# Side-chain changes in a minibinder against ribonuclease VapC

The target, ribonuclease VapC from Micrococcales: MLLCDVNVLVAAHRPDHPHHAAARSWLQAAVNGVEAVVVPDVVASGFVRVVTHARVFEVPTPLDGAFGFLRELTRGPAVVAMPPVDGLVDRLEAVCREADARGSLVSDALLATYAVALGARLVTFDRDFRRFDALSLLELRA

The starting binder, 74 residues long: DDDDEAVDKIIEKLAELVDDDDGSEFDKVMRDFRKKLAKKPASRAKRFYAKFLRLLAKTLFSSSSSSSSSSSSQ

Modelled complex:
Amino acid sequence: MLLCDVNVLVAAHRPDHPHHAAARSWLQAAVNGVEAVVVPDVVASGFVRVVTHARVFEVPTPLDGAFGFLRELTRGPAVVAMPPVDGLVDRLEAVCREADARGSLVSDALLATYAVALGARLVTFDRDFRRFDALSLLELRA
Amino acid sequence: DDDDEAVDKIIEKLAELVDDDDGSEFDKVMRDFRKKLAKKPASRAKRFYAKFLRLLAKTLFSSSSSSSSSSSSQ
Repeated sequence: MLLCDVNVLVAAHRPDHPHHAAARSWLQAAVNGVEAVVVPDVVASGFVRVVTHARVFEVPTPLDGAFGFLRELTRGPAVVAMPPVDGLVDRLEAVCREADARGSLVSDALLATYAVALGARLVTFDRDFRRFDALSLLELRA
Repeated sequence: DDDDEAVDKIIEKLAELVDDDDGSEFDKVMRDFRKKLAKKPASRAKRFYAKFLRLLAKTLFSSSSSSSSSSSSQ
């Protein structure tokens, strides 16, 4: 099972992203592959928030473009609904205490918690996820 | 690394400005970022921009929490 981070979706969507070619190639192969792909709701929300941001991008993605990308992604034969995670609060507390994750790091800890609980590999460009001992990573490179 | 520290500082400034009614300071920080990016060699510019977009996504995801005000004594 592969769990996608926000930065993978942003890179795969935006042609002006430095990692666009690598992310797009990887994501196209993954959603048509044999290993299940999950996109947490918080990752989908974060994707839309970033790519539609009018102050960050000179030409931001329109809402139709952002949601069109998400719908096309979910049509991939390997993309499945994320299973529920039992005891999420207790699991998240344990991950945060072990990694000393506070403030903005809690969003990373949440993705790590999901990936560990589901037996998934987290797919990301972000090496900072190496701080989570139990986490299996698939680190994308440009 | 000076580039990594520069991105972190830019993101901290933008995080403080996300909910401002007047976006002029946000735009000013973005102009400064774009100037710094344009001056870098291509490989460093790619790493700099990629880190910026990655941290921005985290910050926007996390920024819905209200900041607690601390009262100063005096």

The site on the target combines a nonpolar patch (V6, V42, V50) with an acidic cluster (D108, D126, D128). Two target loops also contribute, one carrying H17, P18 and H19, the other running from H53 to E58. The starting binder lays helix 3 across this surface, from its K46 to its F61, while helix 2 meets target H53, R55 and V56.

All structures and shifts in binding described here are computed rather than measured. Each design is made from the best one so far, the incumbent, and is compared with it.

## 1. L53K and L60N

The L53K/L60N variant is predicted to perform worse than the starting design, which remains the incumbent. Binder L53 originally rests against target H17 and F57, and binder L60 against target R49, V50 and H53. The variant cannot be placed reliably on the target. Charged or polar groups probably suit these leucine sites poorly, although the two effects cannot be separated here.

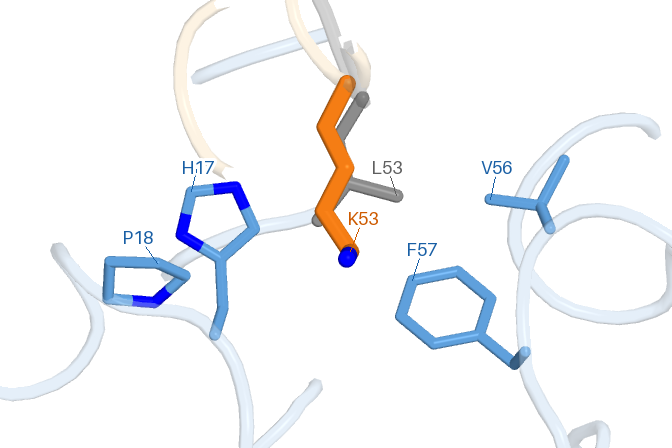
L53K beside target H17, P18, V56 and F57, with the old side chain gray, the new one orange and target residues blue. In every panel, a dashed line is a polar contact in that particular model; the text goes by what most predictions agree on, which may be fewer bonds.

## 2. Y49R

For Y49R, the predicted outcome is a loss of affinity, and the change is dropped. Binder Y49 lies against target P18, whereas the arginine variant has no dependable pose. Aromatic rings often stack well on proline, and a flexible, charged side chain may be a poor substitute.

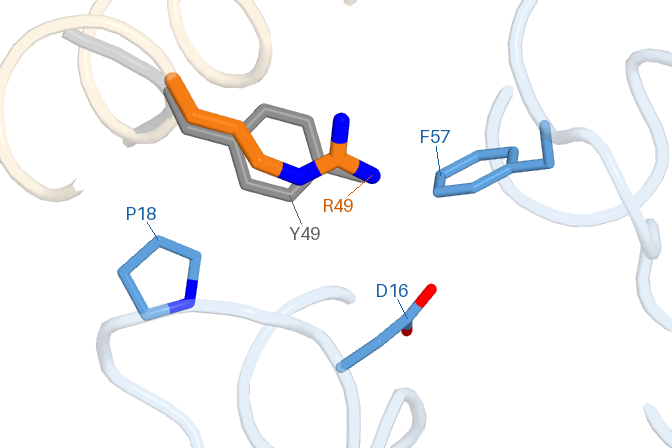
Y49R with target D16, P18 and F57.

## 3. S64D

The S64D variant shows essentially unchanged binding in the model, so the incumbent stays. Binder S64, in the loop after helix 3, only grazes target R49, and the aspartate finds no lasting partner. Binder L60 loses its packing against target R49, at no evident cost.

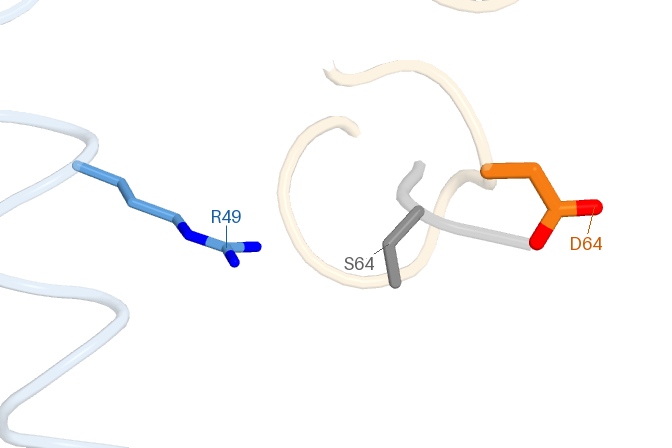
S64D with target R49.

## 4. R54H and S64P

Together, R54H and S64P are predicted to make a tighter binder, which becomes the incumbent. On helix 3, binder R54 forms salt bridges with target D126 and D128; the histidine instead packs against and hydrogen bonds to target N7 and D126. Binder P64 makes no persistent contact.

Elsewhere, binder A57 reaches target V50 and binder K58 pairs with target D5, while binder M30 eases away from target V56. The compact histidine may fit better beside the acidic cluster, but proline could also help by restricting the loop, so neither earns the credit alone.

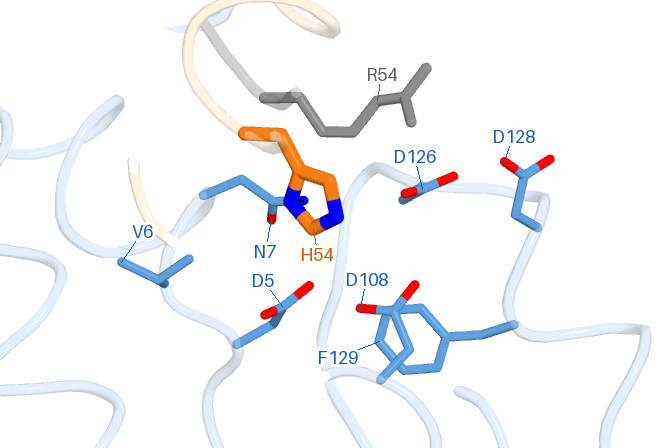
R54H among target residues including D5, N7, D126 and D128.

## 5. M30R

Against the target, the M30R variant is predicted to perform far better than the incumbent, and replaces it. The local contacts explain little: on helix 2, methionine only brushes target R55 and V56, and arginine only brushes target A54, R55 and E58.

The binder as a whole, however, shifts. The backbones of its L17 and V18 now hydrogen bond to target R55, and its D19 forms a salt bridge with target R49. In exchange, binder D22 gives up a backbone bond to target R55, and binder F26 leaves target H53 and V56. The gain plausibly comes from this new seating, which engages the end of helix 1.

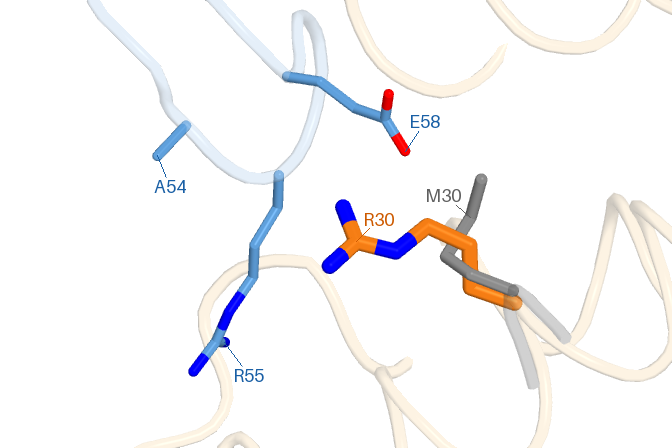
M30R with target A54, R55 and E58, the old binder laid onto the new pose.

## 6. K58Y

K58Y brings a large predicted loss of affinity and is discarded. Binder K58, on helix 3, forms salt bridges with target D108 and D126, and with tyrosine there the model settles on no trustworthy arrangement. A bulky neutral ring presumably cannot replace a positive charge between carboxylates.

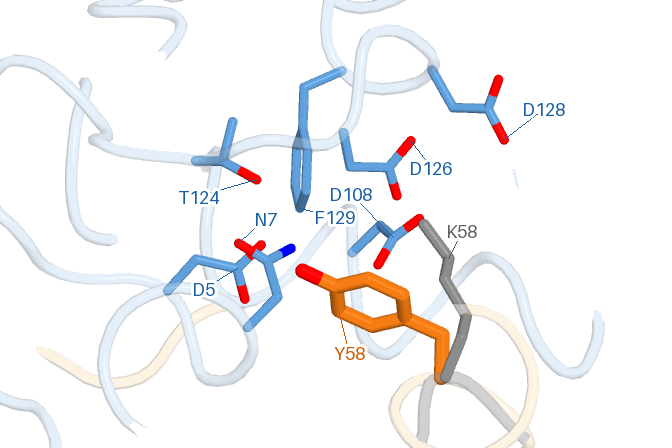
K58Y laid onto the incumbent's pose, near target D5, N7, D108, D126 and D128.

## 7. D20V and K46R

The D20V/K46R variant shows better computed binding, and both changes are carried forward. Binder position 20, in a loop, keeps its backbone hydrogen bond to target R55. On helix 3, R46 retains the lysine's packing against target P18 and adds a hydrogen bond to that proline's backbone. Binder R34 also gains packing against target E58. The added bond is an attractive explanation, since arginine is a versatile donor, but the valine may contribute too.

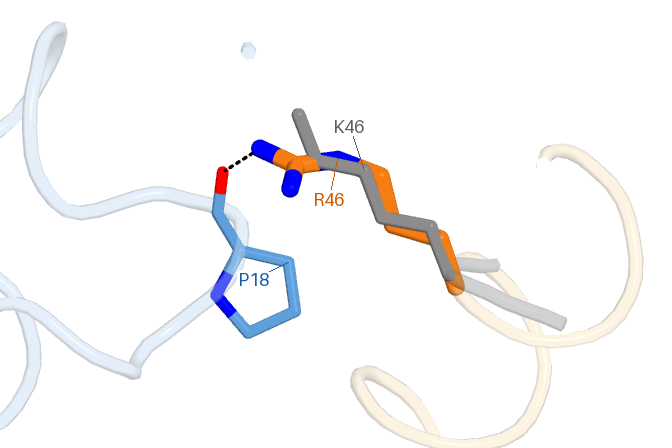
K46R with target P18.

## 8. V18L

V18L is predicted to make a much looser binder, and the incumbent stands. At the end of helix 1, both valine and leucine bond to target R55 through their backbone. Further off, binder S62 loses its backbone hydrogen bond to target S107, while binder A50 gains packing with target H19 and binder H54 a hydrogen bond to target D126. These mixed differences do not account for so large a loss.

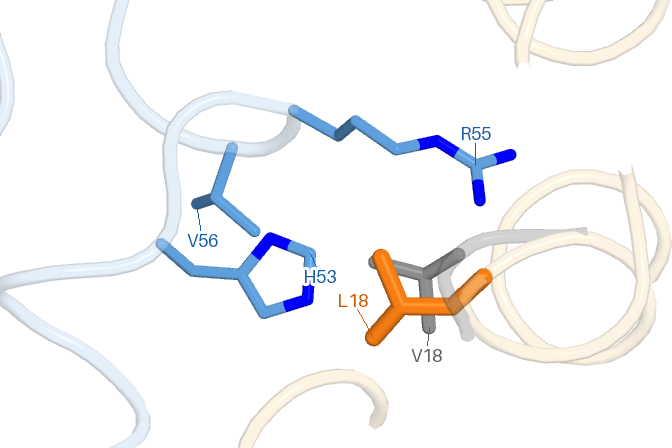
V18L with target H53, R55 and V56.

## 9. L60F

In the model, the L60F variant performs far worse than the incumbent and is set aside. Binder L60 nestles against target R49, V50 and H53, with a backbone hydrogen bond to R49. Phenylalanine instead lies against target G46 and R49, without that bond. The pose shifts, and among the losses are the bond from binder L17 to target R55 and the contact of binder A57 with target V50. The ring seems too large for the space leucine occupies.

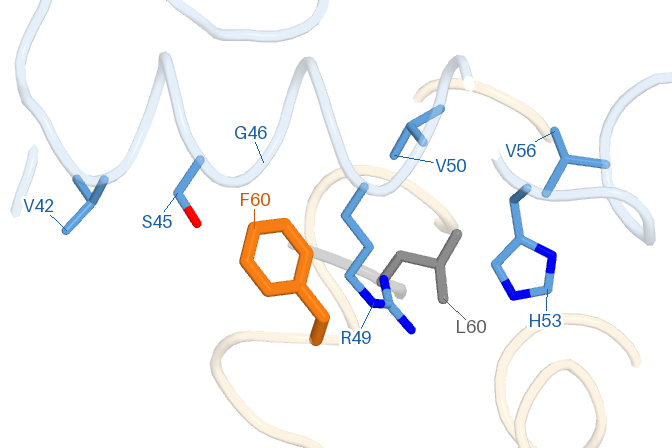
L60F among target residues including G46, R49, V50 and H53.

## 10. L60N

For L60N alone, the prediction is a large loss of affinity, so leucine stays. Asparagine still touches target R49, but loses the backbone bond to it and the packing with target V50 and H53. The binder moves again, and its R34 no longer pairs with target E58. Since asparagine is near leucine in size but polar, and phenylalanine is nonpolar but larger, the position appears to select for both shape and hydrophobicity.

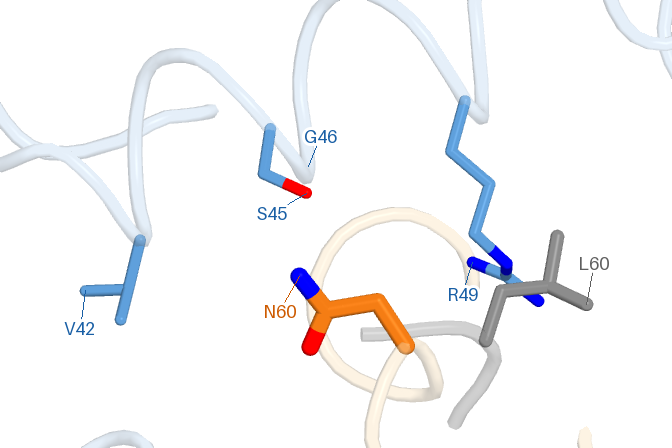
L60N with target V42, S45, G46 and R49, the old binder laid onto the new pose.

## 11. V18Y

The V18Y variant shows far poorer predicted binding and is not kept. The backbone of binder V18 bonds to target R55, but the variant yields no reliable complex for comparison. A large ring may crowd the end of helix 1 where it approaches the target loop.

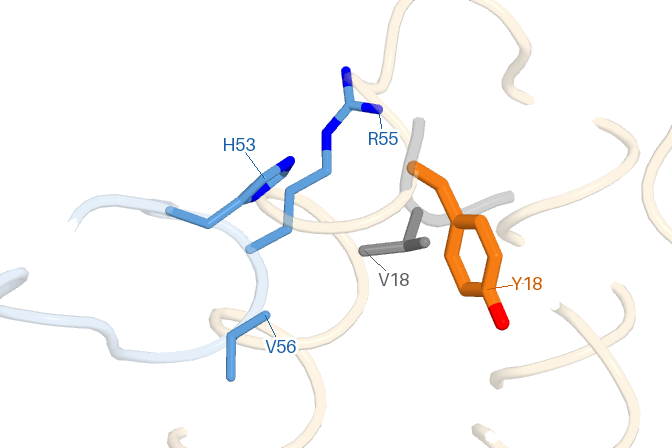
V18Y laid onto the incumbent's pose, with target H53, R55 and V56.

## 12. V18L and L53Y

V18L with L53Y is expected to give a looser binder, leaving the incumbent in place. Binder L18 keeps its backbone bond and adds packing against target H53 and R55. Binder Y53 keeps the leucine's contacts with target H17 and F57 and extends to P18 and V56. However, the salt bridge from binder D19 to target R49 disappears, as does the bond from binder S62 to target S107. Because V18L is damaging alone, the tyrosine cannot be blamed on this evidence.

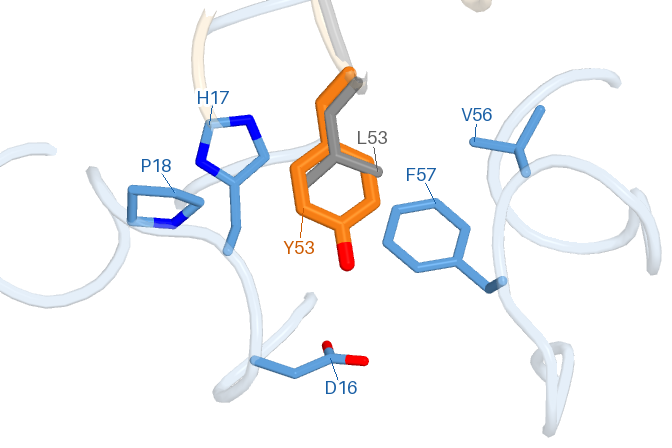
L53Y with target D16, H17, P18, V56 and F57.

## 13. S62A and S67D

The S62A/S67D variant is modelled as performing on par with the incumbent, which is retained. At the end of helix 3, A62 still sits against target S104 but lacks the serine's backbone hydrogen bond to target S107. Binder position 67, in the tail, holds no stable contact as either residue. The bond to target S107 therefore looks dispensable.

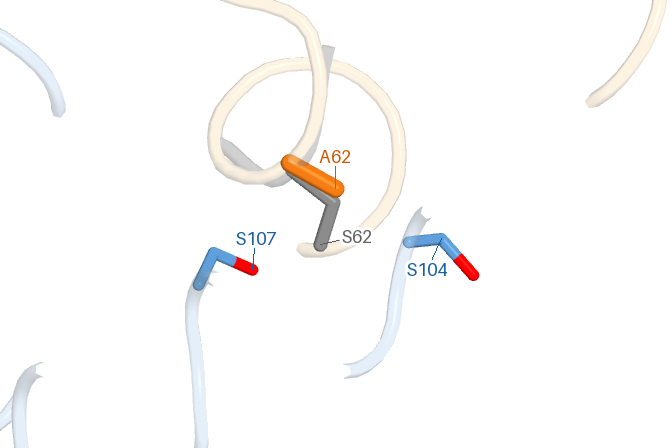
S62A with target S104 and S107.

## 14. F61A

The computed result of F61A is a large loss of affinity, and phenylalanine is kept. Binder F61, on helix 3, fills a mostly nonpolar site formed by target V6, V42, S107 and L111. Alanine maintains none of these contacts. Small gains elsewhere, such as binder V18 meeting target H53, apparently cannot repay the lost hydrophobic burial.

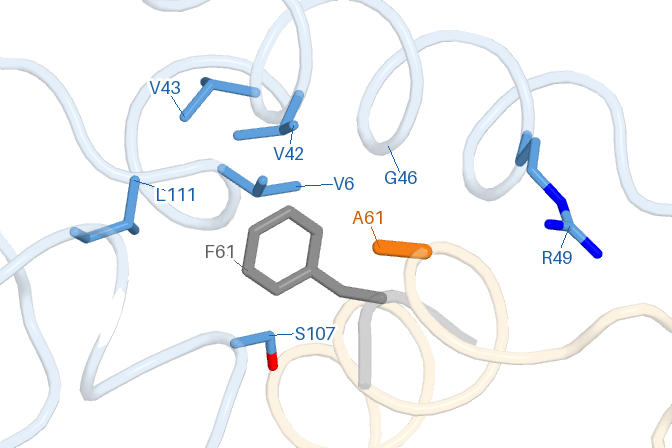
F61A among target residues including V6, V42, S107 and L111.

## 15. L17E and R46K

The L17E/R46K variant shows poorer modelled binding, and neither change is adopted. Binder position 17, on helix 1, keeps its backbone bond to target R55. Lysine at binder position 46 still touches target P18 but loses the hydrogen bond to its backbone. This agrees with design 7 in suggesting a role for the arginine, although a new charge on helix 1 could also be costly.

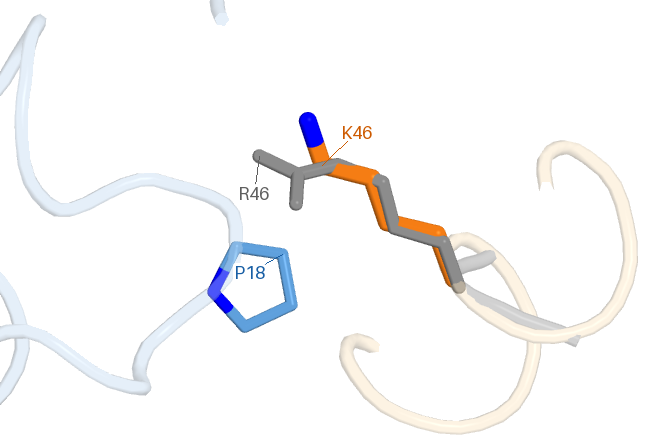
R46K with target P18.

## 16. Y49Q and L56A

Y49Q and L56A together are predicted to loosen binding, so the incumbent holds. On helix 3, binder Y49 covers target P18 and binder L56 leans on target V56; their replacements only skim these partners. The bond from binder S62 to target S107 is also lost. Reduced nonpolar contact is the likely cause, with the share of each change unknown.

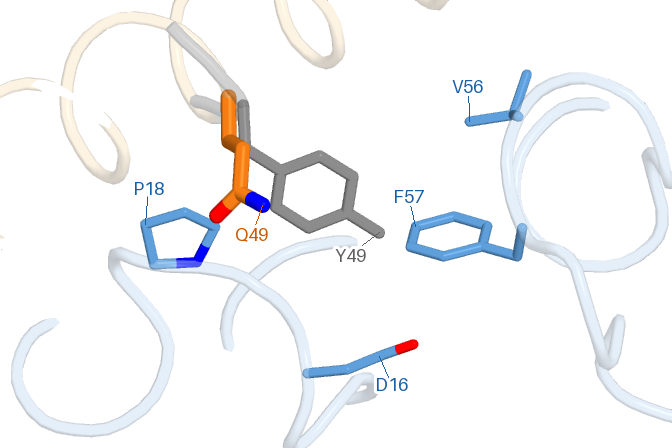
Y49Q with target D16, P18, V56 and F57.

## 17. V18L and S62A

The V18L/S62A variant is predicted to perform far worse than the incumbent and is dropped. Here binder L18 has no lasting contact with the target, even through its backbone, and binder D19 loses its salt bridge to target R49. Binder A62 stays against target S104 without the bond to S107. Designs 8 and 13 point to the leucine as the main cause.

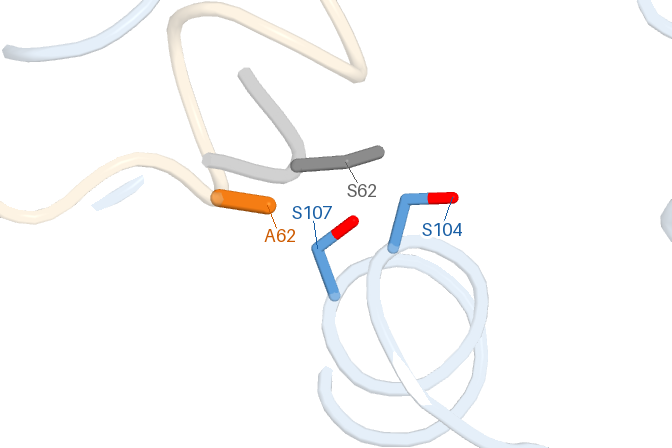
S62A beside target S104 and S107.

## 18. V18L and F52A

For V18L with F52A, the predicted outcome is a loss of affinity, and the incumbent is unchanged. Binder L18 keeps its backbone bond and presses against target H53 and R55, while shortening binder F52 on helix 3 removes its contact with target V56. Binder R30 gains a salt bridge to target E58, but binder D19 loses its own to target R49. The penalty is milder than for V18L alone, so the design does not establish a need for F52.

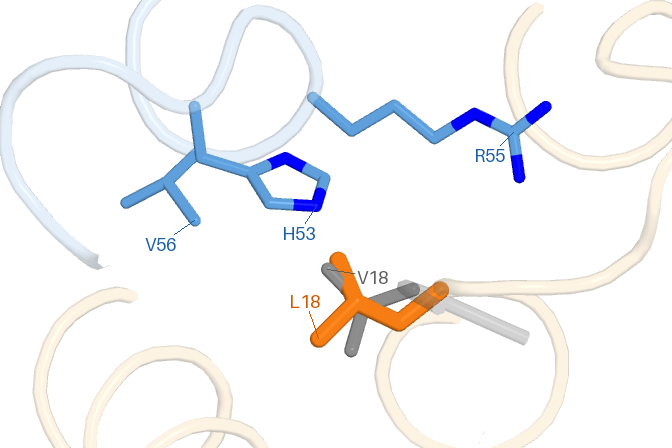
V18L beside target H53, R55 and V56.

## 19. V18I

The V18I variant shows about the same predicted binding, and valine stays. Isoleucine preserves the backbone bond to target R55 and adds packing against target H53 and R55, while binder S62 loses its bond to target S107. Valine and isoleucine both branch at the β carbon, unlike leucine and tyrosine, which suggests that shape near the backbone matters more here than added contact.

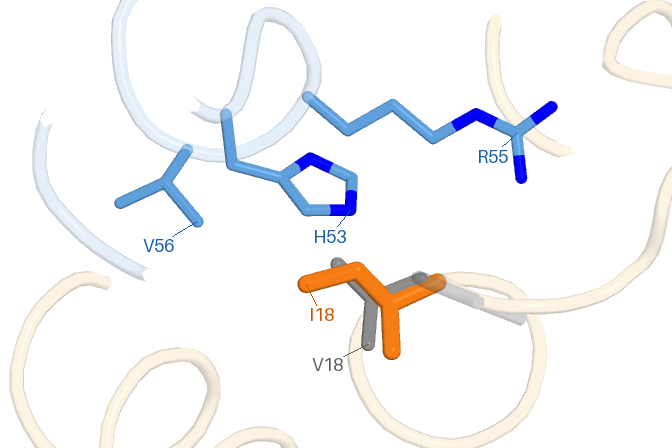
V18I with target H53, R55 and V56.

## What the target asks of a binder

The best design overall is design 7, which carries D20V, M30R, K46R, R54H and S64P. It is predicted to bind far better than the starting design, and its interface is modelled with confidence.

Its sequence: DDDDEAVDKIIEKLAELVDVDDGSEFDKVRRDFRKKLAKKPASRARRFYAKFLHLLAKTLFSSPSSSSSSSSSQ

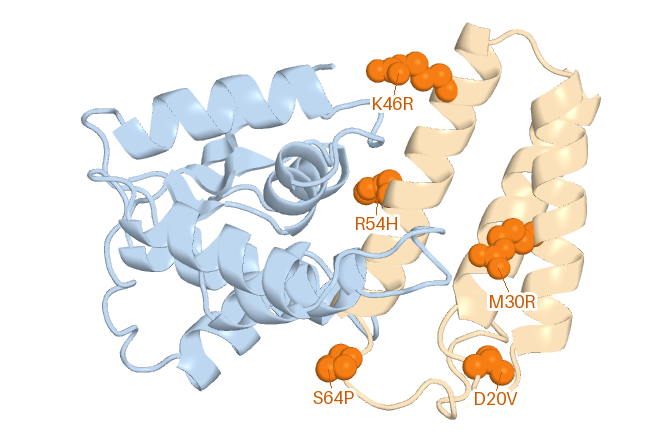
The whole final complex, with the target pale blue, the binder pale orange and the side chains that differ from the start as orange spheres.

The predictions favor a helix 3 that matches each part of the site. Binder F61 supplies a large hydrophobic group for target V6, V42 and L111, and binder L60 a medium aliphatic one for target R49, V50 and H53. Binder K58 sets a positive charge against target D108 and D126, and binder Y49 a ring against target P18. Single changes support all four. Support for binder R46, L53, H54 and L56, as for V20 and P64, comes only from paired changes.

The predictions also favor arginine at binder position 30 and the pose that accompanies it, in which the backbone around the end of helix 1 holds target R55 and binder D19 pairs with target R49. Binder position 18 does best with valine or isoleucine, whereas positions 62, 64 and 67 appear tolerant of the changes tried.

The binder changes to avoid, on these predictions, are leucine or tyrosine at 18, arginine at 49, a neutral ring at 58, a polar or aromatic side chain at 60, and truncation at 61.